Mutating a minibinder against a TfoX N-terminal domain protein

The target is a TfoX N-terminal domain-containing protein from Hyphomicrobiales. Its sequence, possibly just one domain, is: MDARQLEAFFAPVLPVRTHRMFGGIGIYDGDAMFALSIGDRVYLKTDDITRPLHAEAGGEPFRIRMRGVLRETSYWSFPDGALTDAGAFAGWIALAREASGRAAARKLRPRASPSPAHPR

The binder, 87 residues long, starts as: SEIVSLREALEEYFEMYYRYMRRRLGDERAAEELREAGRRYIREQVREHGERVELDEFLEGDFPYFNPLIKVARELRRRLGKPDEED

Predicted complex (target, then binder):
């Protein structure tokens, strides 16, 4: 999907901003990325609260290959049936925006940085 | 969430980009210049951001774009007299 198609895809729920990245397109609510598009699939940001909901509903993680090993990301597909049910579609997007919002809020609260970034 | 090696993640993404661009450059010396530029870029990113990164931060940052290396590749193509990159 290209940027125009993605804007139309999300338009029933919210206006999104897109930003091209190598291998795909990042999808933003303001400055917060909440989804990414790779090939013909859209993956939604999850966290520890929402990831189990995706897994139980049959969603699949986007995986990145590193040193020949596939690693699961926190971006998960829409579960089956979510694209044909407007309530489900909006609901999964809302969970992604909530996960993105929680991640952004954690960045605004300084965590005790246990060490400065020193080379060893 | 998952902590990964920034160097390893950048090396993997650079290898994909390099294989693509090596074919488009069509010149071994230019390809080696791009590879060296890639290694320098990766060292700089690791120096600036550290050896470890959360996988989400890597995916959501500018690392996957390789924007500075795109500029290097464009200049190398111009030096070789090649037309502007196709869409």
């Amino acid at each position: 999907m290209d940027a125009r198609q993605l804007e139309a895809f999300f338009a029933p729920v919210l206006p999104v901003r897109t930003h091209r990245m190598f291998g795909g397109i990042g999808i933003y609510d303001g400055d917060a990325m909440f989804a990414l598009s790779i090939g013909d699939r859209v993956y939604l940001k999850t966290d520890d609260i929402t990831r189990p909901l995706h897994a139980e509903a049959g969603g699949e993680p986007f995986r990145i290959r590193m040193r020949g090993v596939l690693r699961e990301t926190s971006y998960w597909s829409f579960p089956d049936g979510a694209l044909t049910d407007a309530g489900a579609f909006a609901g999964w997007i809302a969970l992604a925006r909530e996960a993105s919002g929680r991640a952004a809020a954690r960045k605004l609260r300084p965590r005790a940085s246990p060490s400065p970034a020193h080379p060893r | 969430s998952e902590i990964v090696s920034l160097r390893e993640a950048l090396e993997e993404y650079f290898e994909m980009y390099y294989r693509y661009m090596r074919r488009r450059l069509g010149d071994e010396r230019a390809a080696e210049e791009l590879r060296e530029a890639g290694r320098r870029y990766i060292r700089e990113q690791v120096r600036e951001h550290g050896e470890r990164v959360e996988l989400d931060e890597f995916l959501e940052g500018d690392f996957p774009y390789f924007n500075p290396l795109i500029k290097v590749a464009r200049e190398l193509r111009r030096r070789l007299g090649k037309p502007d990159e196709e869409d």

The target's site consists mostly of strands and loops, with hydrophobic residues (M21, F22, L36, I64, M66), hydroxyl groups (T73, S74, Y75) and basic residues (R20, K45, R67, R71, K107). The binder meets it chiefly with helices 1 and 3. All structures and binding outcomes here are computed, not measured. Each mutant is made from, and compared with, the best design so far, called the incumbent.

Q: Is V4A+Y13W predicted to be favourable or unfavourable for binding?

A: Strongly unfavourable. In the incumbent, V4 rests on target M66, and Y13 on target F22 and I64. The mutant has no reliable pose, so its contacts are unknown. Alanine may leave a gap, or tryptophan may crowd the site.

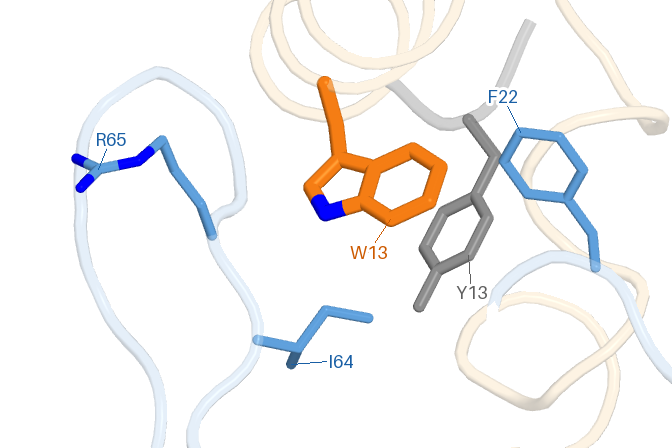
Y13W near target F22, I64 and R65, with the old side chain gray, the new one orange and target residues blue. The close-ups each come from a single predicted structure, whose polar contacts are dashed; only those that persist from model to model count as bonds in the text.

Q: Would R29E+E36R be a predicted step backward?

A: No, more like standing still, and the incumbent stays. Neither helix 2 position holds a contact with the target before or after, which probably explains why the charge reversals are tolerated.

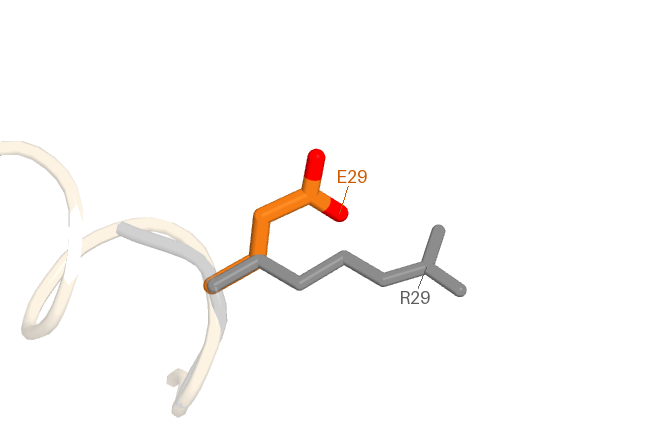
R29E, with no target residue close enough to draw.

Q: Which label fits the prediction for D62L+Y65F+E75R: beneficial, detrimental or neutral?

A: Beneficial, making this the new incumbent. In helix 3, D62 has no stable contact, whereas L62 packs against target M21, a plausible hydrophobic match. Y65F gives up contact with target H19, and position 75 stays off the interface. The pose also shifts, adding hydrogen bonds from binder E12, Y13 and D56 to the target backbone, so no single mutation can be credited.

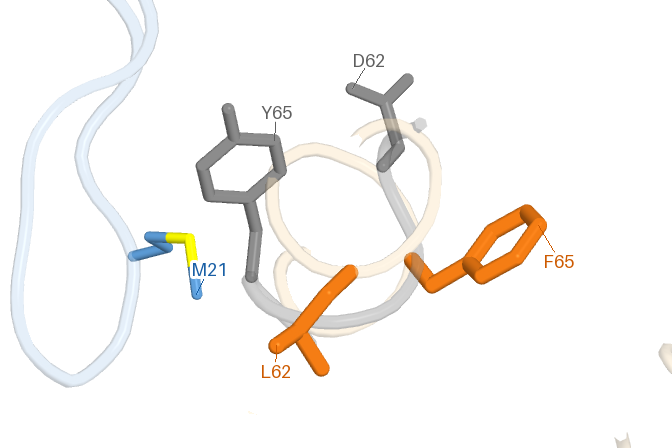
Y65F and D62L, with target M21.

Q: Is D56F+E60D expected to bind worse?

A: Yes, far worse, with no dependable pose. Binder D56 hydrogen-bonds to target S74, which phenylalanine's side chain cannot do. Binder E60 forms salt bridges with target K45 and K107 and a hydrogen bond with Y75; the shorter aspartate may not reach them.

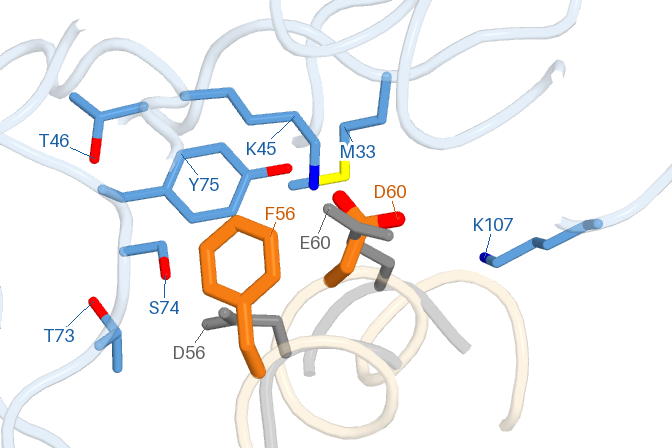
E60D and D56F near target K45, S74, Y75 and K107.

Q: How does E8D+F63L+N67H+D87E compare with the incumbent in predicted affinity?

A: It matches closely and is not kept. D8 preserves the salt bridge to target R67, and L63 still lies against target M21, so the chemistry changes little. Position 67 stays out of contact, and position 87 still only grazes target R20.

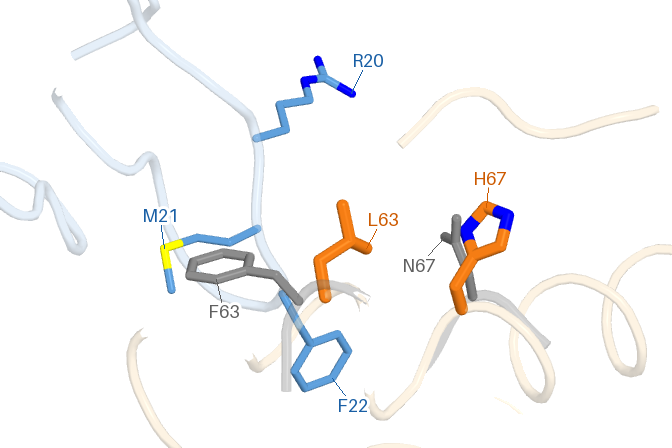
F63L and N67H near target R20, M21 and F22.

Q: Does the prediction make L59I+N67S favourable or unfavourable?

A: Neither; it looks neutral, and the incumbent stands. Binder L59 packs against target L36, T73 and Y75, while I59 touches I64 and T73, suggesting that a similar aliphatic side chain can serve. Position 67 has no lasting contact either way.

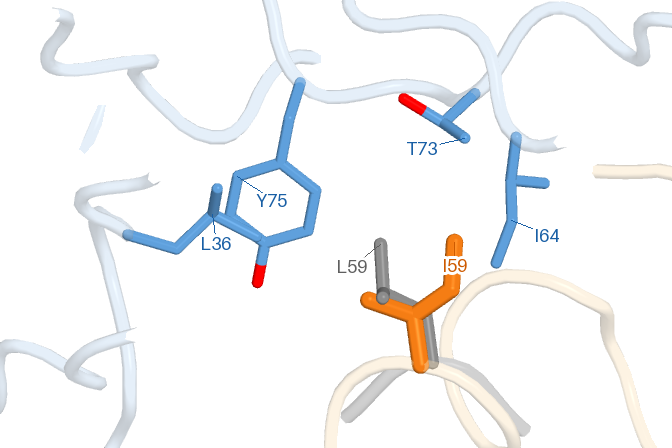
L59I among target L36, I64, T73 and Y75.

Q: Would E60Q+F63L+D87E set the binder back?

A: Yes, predicted binding worsens sharply, and no credible pose emerges. F63L and D87E were tolerated in an earlier combination, which points to E60Q. Glutamine keeps the length of binder E60 but lacks the charge for salt bridges with target K45 and K107.

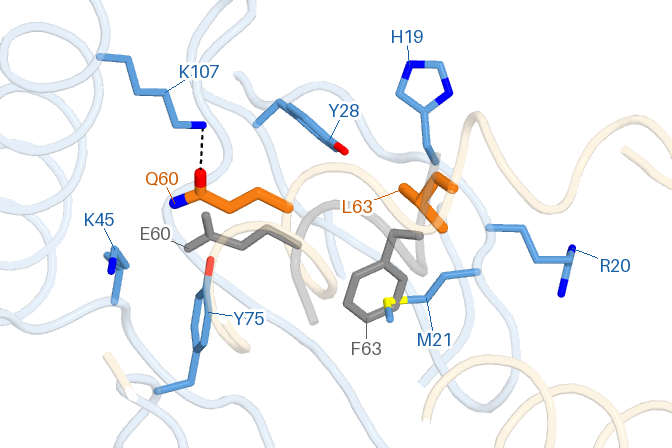
F63L and E60Q near target M21, K45, Y75 and K107.

Q: Is D56L+E57Y modelled as beneficial, detrimental or neutral?

A: Severely detrimental, leaving no trustworthy pose. Leucine cannot reproduce the hydrogen bonds from binder D56 to target S74, while E57Y removes an acid lying against target K107. Either change could be responsible.

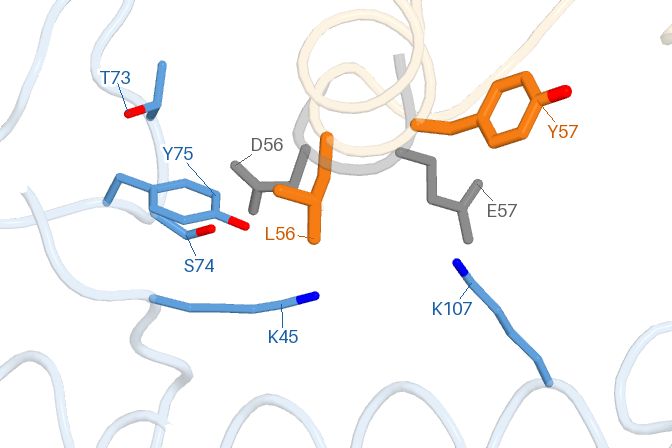
D56L and E57Y near target K45, S74 and K107.

Q: Is L59Y+L62Y predicted to bind worse?

A: Yes, worse. Y59 keeps target L36 but trades T73 and Y75 for M21, F62 and I64. Y62 loses the leucine's contact with target M21, and binder Y13 lets go of target I64 and R65. The bulkier rings probably fit this surface less well.

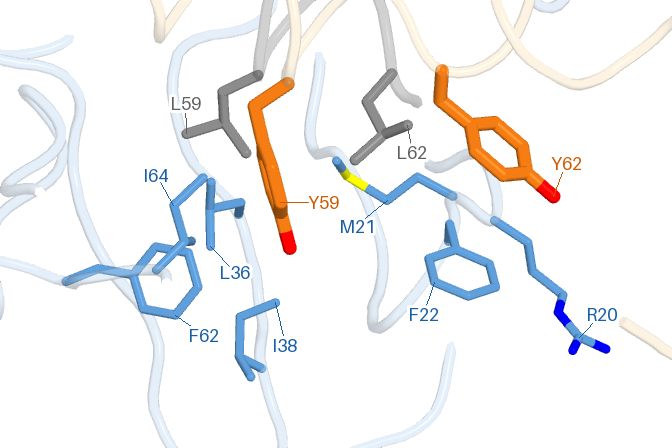
L59Y and L62Y near target M21, L36, F62 and I64.

Q: Where does E2R+E12K+F63Y stand against the incumbent in computed affinity?

A: It falls far short, without a reliable pose. Binder E2 pairs with target R71, and E12 hydrogen-bonds to the backbone of target R67, so positive charges here may be repelled. F63Y also adds a hydroxyl to a hydrophobic contact with target M21. These effects cannot be separated.

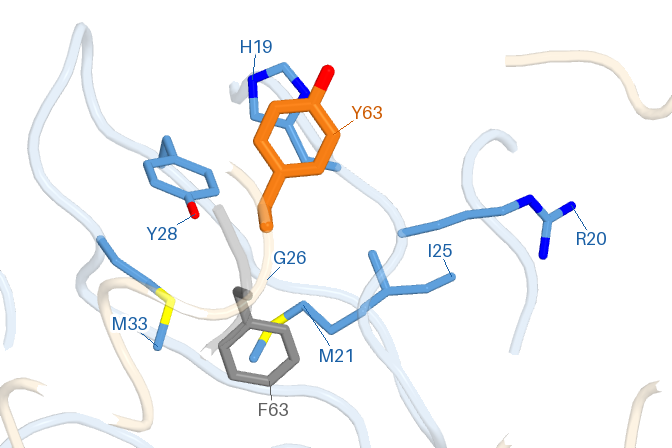
F63Y near target M21, I25, G26 and M33.

Q: Is N67S+K82L favourable or unfavourable for predicted binding?

A: Neither, so the incumbent remains. Binder positions 67, in helix 3, and 82, in the tail, make no persistent contact before or after, so the target probably barely senses them.

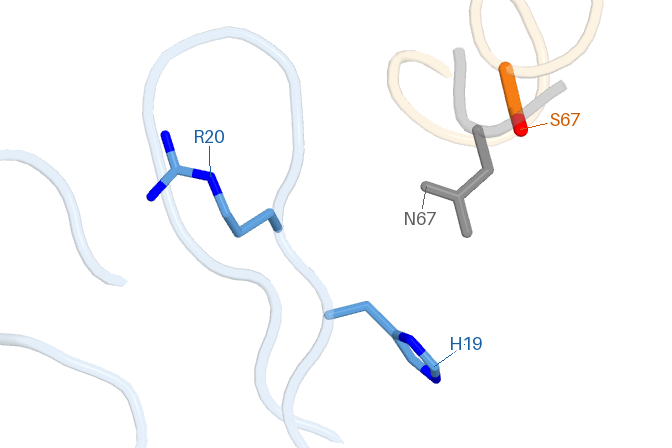
N67S near target H19 and R20.

Q: Would L55Y+F58Y+L62V+E85I be a step backward in the model?

A: Yes, a large one, with no convincing pose. Binder L55 sits against target I64 and T73, where tyrosine may be too big, and valine may not reach target M21 as L62 does. Binder F58 and E85 have no regular contacts to lose. The cause remains uncertain.

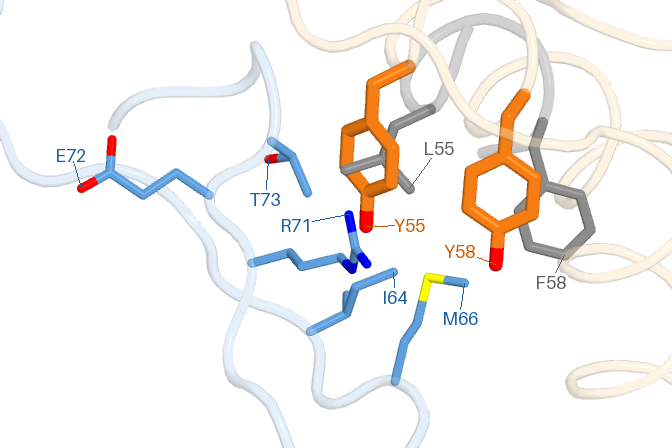
L55Y and F58Y near target I64, M66, R71 and T73.

Q: Beneficial, detrimental or neutral: what is predicted for E2W+L59N+P64T+E86A?

A: Detrimental. W2 still touches target R71 but loses the salt bridge. Polar N59 keeps target T73 but loses L36 and Y75. Position 64 remains out of contact, and A86 merely brushes target R20. The losses at 2 and 59 are the likeliest causes.

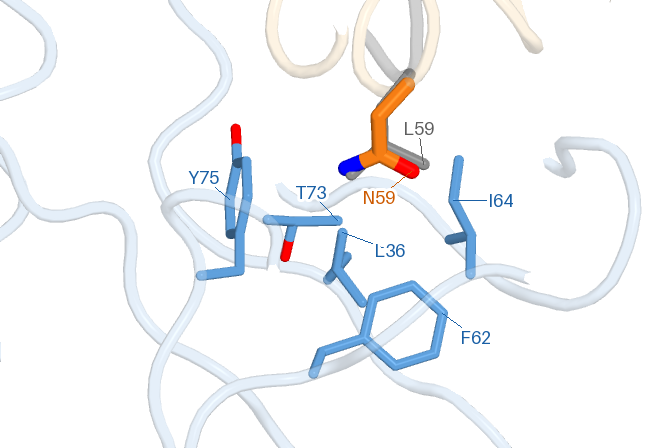
L59N among target L36, I64, T73 and Y75.

Q: Is D56A+L62M+P64F expected to bind worse?

A: Yes, much worse, and its pose is unresolved. Alanine cannot make the side-chain hydrogen bonds of binder D56 to target S74. Every mutant replacing D56 has fared this badly, though always with other mutations. Here L62M alters the residue facing target M21, and P64F adds bulk at a position without stable contacts.

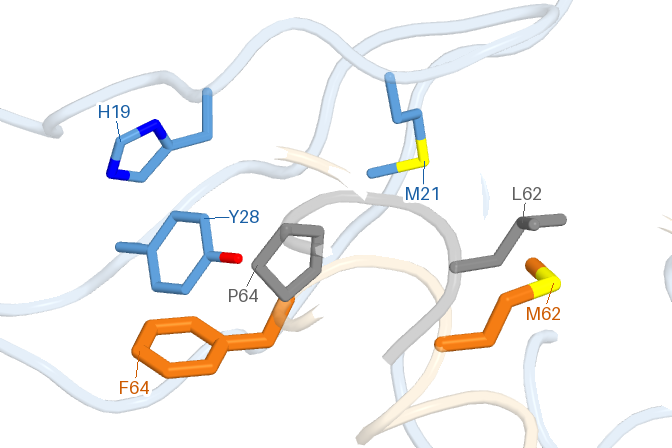
P64F and L62M near target H19, M21 and Y28.

Q: How does the predicted affinity of E8R+D87E compare with the incumbent's?

A: It is higher, and this mutant takes over. R8 packs against target R67, but a salt bridge gives way to neighbouring like charges. E87 gains a backbone hydrogen bond to target R20, and binder Y13 exchanges its contacts with target I64 and R65 for a hydrogen bond to F22. The contacts do not clearly explain the gain, especially as D87E also appeared in a neutral mutant.

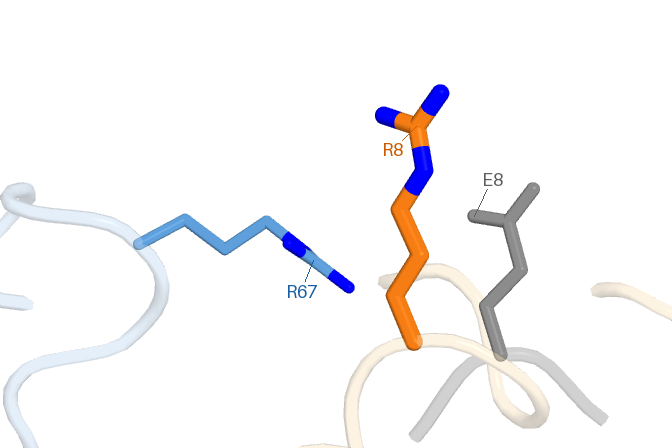
E8R beside target R67.

Q: Is R8E+R29E+N67S+P68K predicted to be favourable or unfavourable?

A: Strongly favourable, and it becomes the incumbent. E8 restores the salt bridge with target R67. S67 grazes target H19 and R20, while positions 29 and 68 make no lasting contact. Binder Y13 returns to target I64 and R65, and F58 gains target M66. The restored charge pair may help, but the incumbent before E8R had it too. R29E and N67S appeared in neutral mutants, and P68K is never tested alone, so the credit is unresolved.

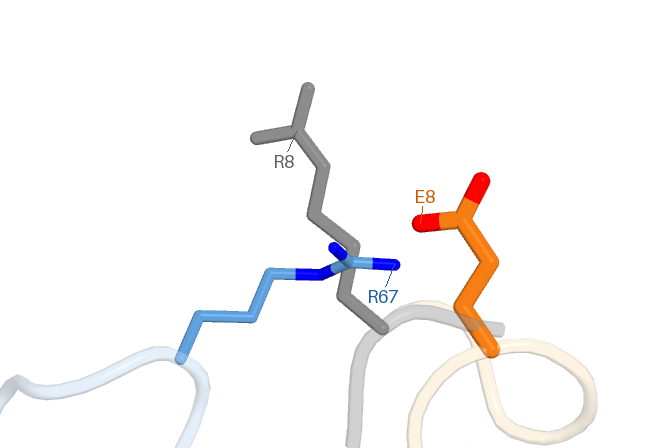
R8E beside target R67.

This last mutant is the best overall, predicted to bind far better than the start, with a confidently modelled interface. It carries R29E+D62L+Y65F+N67S+P68K+E75R+D87E, and its sequence is: SEIVSLREALEEYFEMYYRYMRRRLGDEEAAEELREAGRRYIREQVREHGERVELDEFLEGLFPFFSKLIKVARRLRRRLGKPDEEE

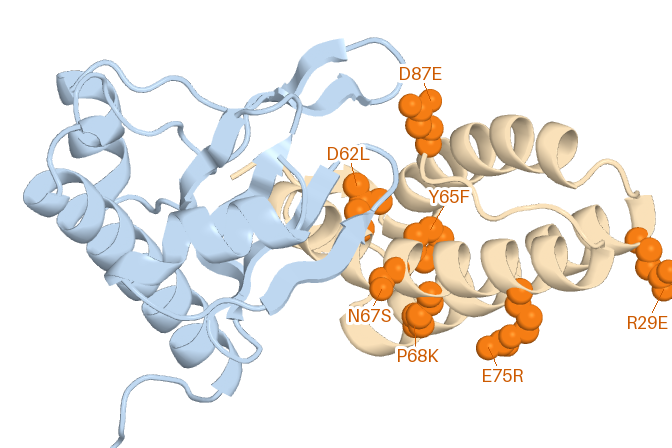
The final complex, with the target pale blue, the binder pale orange and side chains that differ from the start as orange spheres.

The predictions favour a hydrophobic helix 3 face bordered by acids. Binder positions 55, 59 and 62 suit leucine, with isoleucine tolerated at 59, covering target I64, T73, L36 and M21. F63, F66 and I70 also pack against target M21, and leucine is tolerated at 63. In helix 1, Y13 lies against target I64 and R65, while Y17 and Y20 meet target F22. Nearby, binder V4 covers target M66.

Among the acids, the best supported are binder D56, for target S74, and E60, for target K45 and Y75, where charge and possibly length matter. Binder E2 and E12 suit target R71 and R67, as does E8 with R67, although position 8 also accepts arginine. Since mutations came in groups, these preferences are inferences. The predictions argue against nonpolar residues at 56, neutralising or shortening E60, positive charges at 2 and 12, tyrosine at 55, 59 or 62, and asparagine at 59.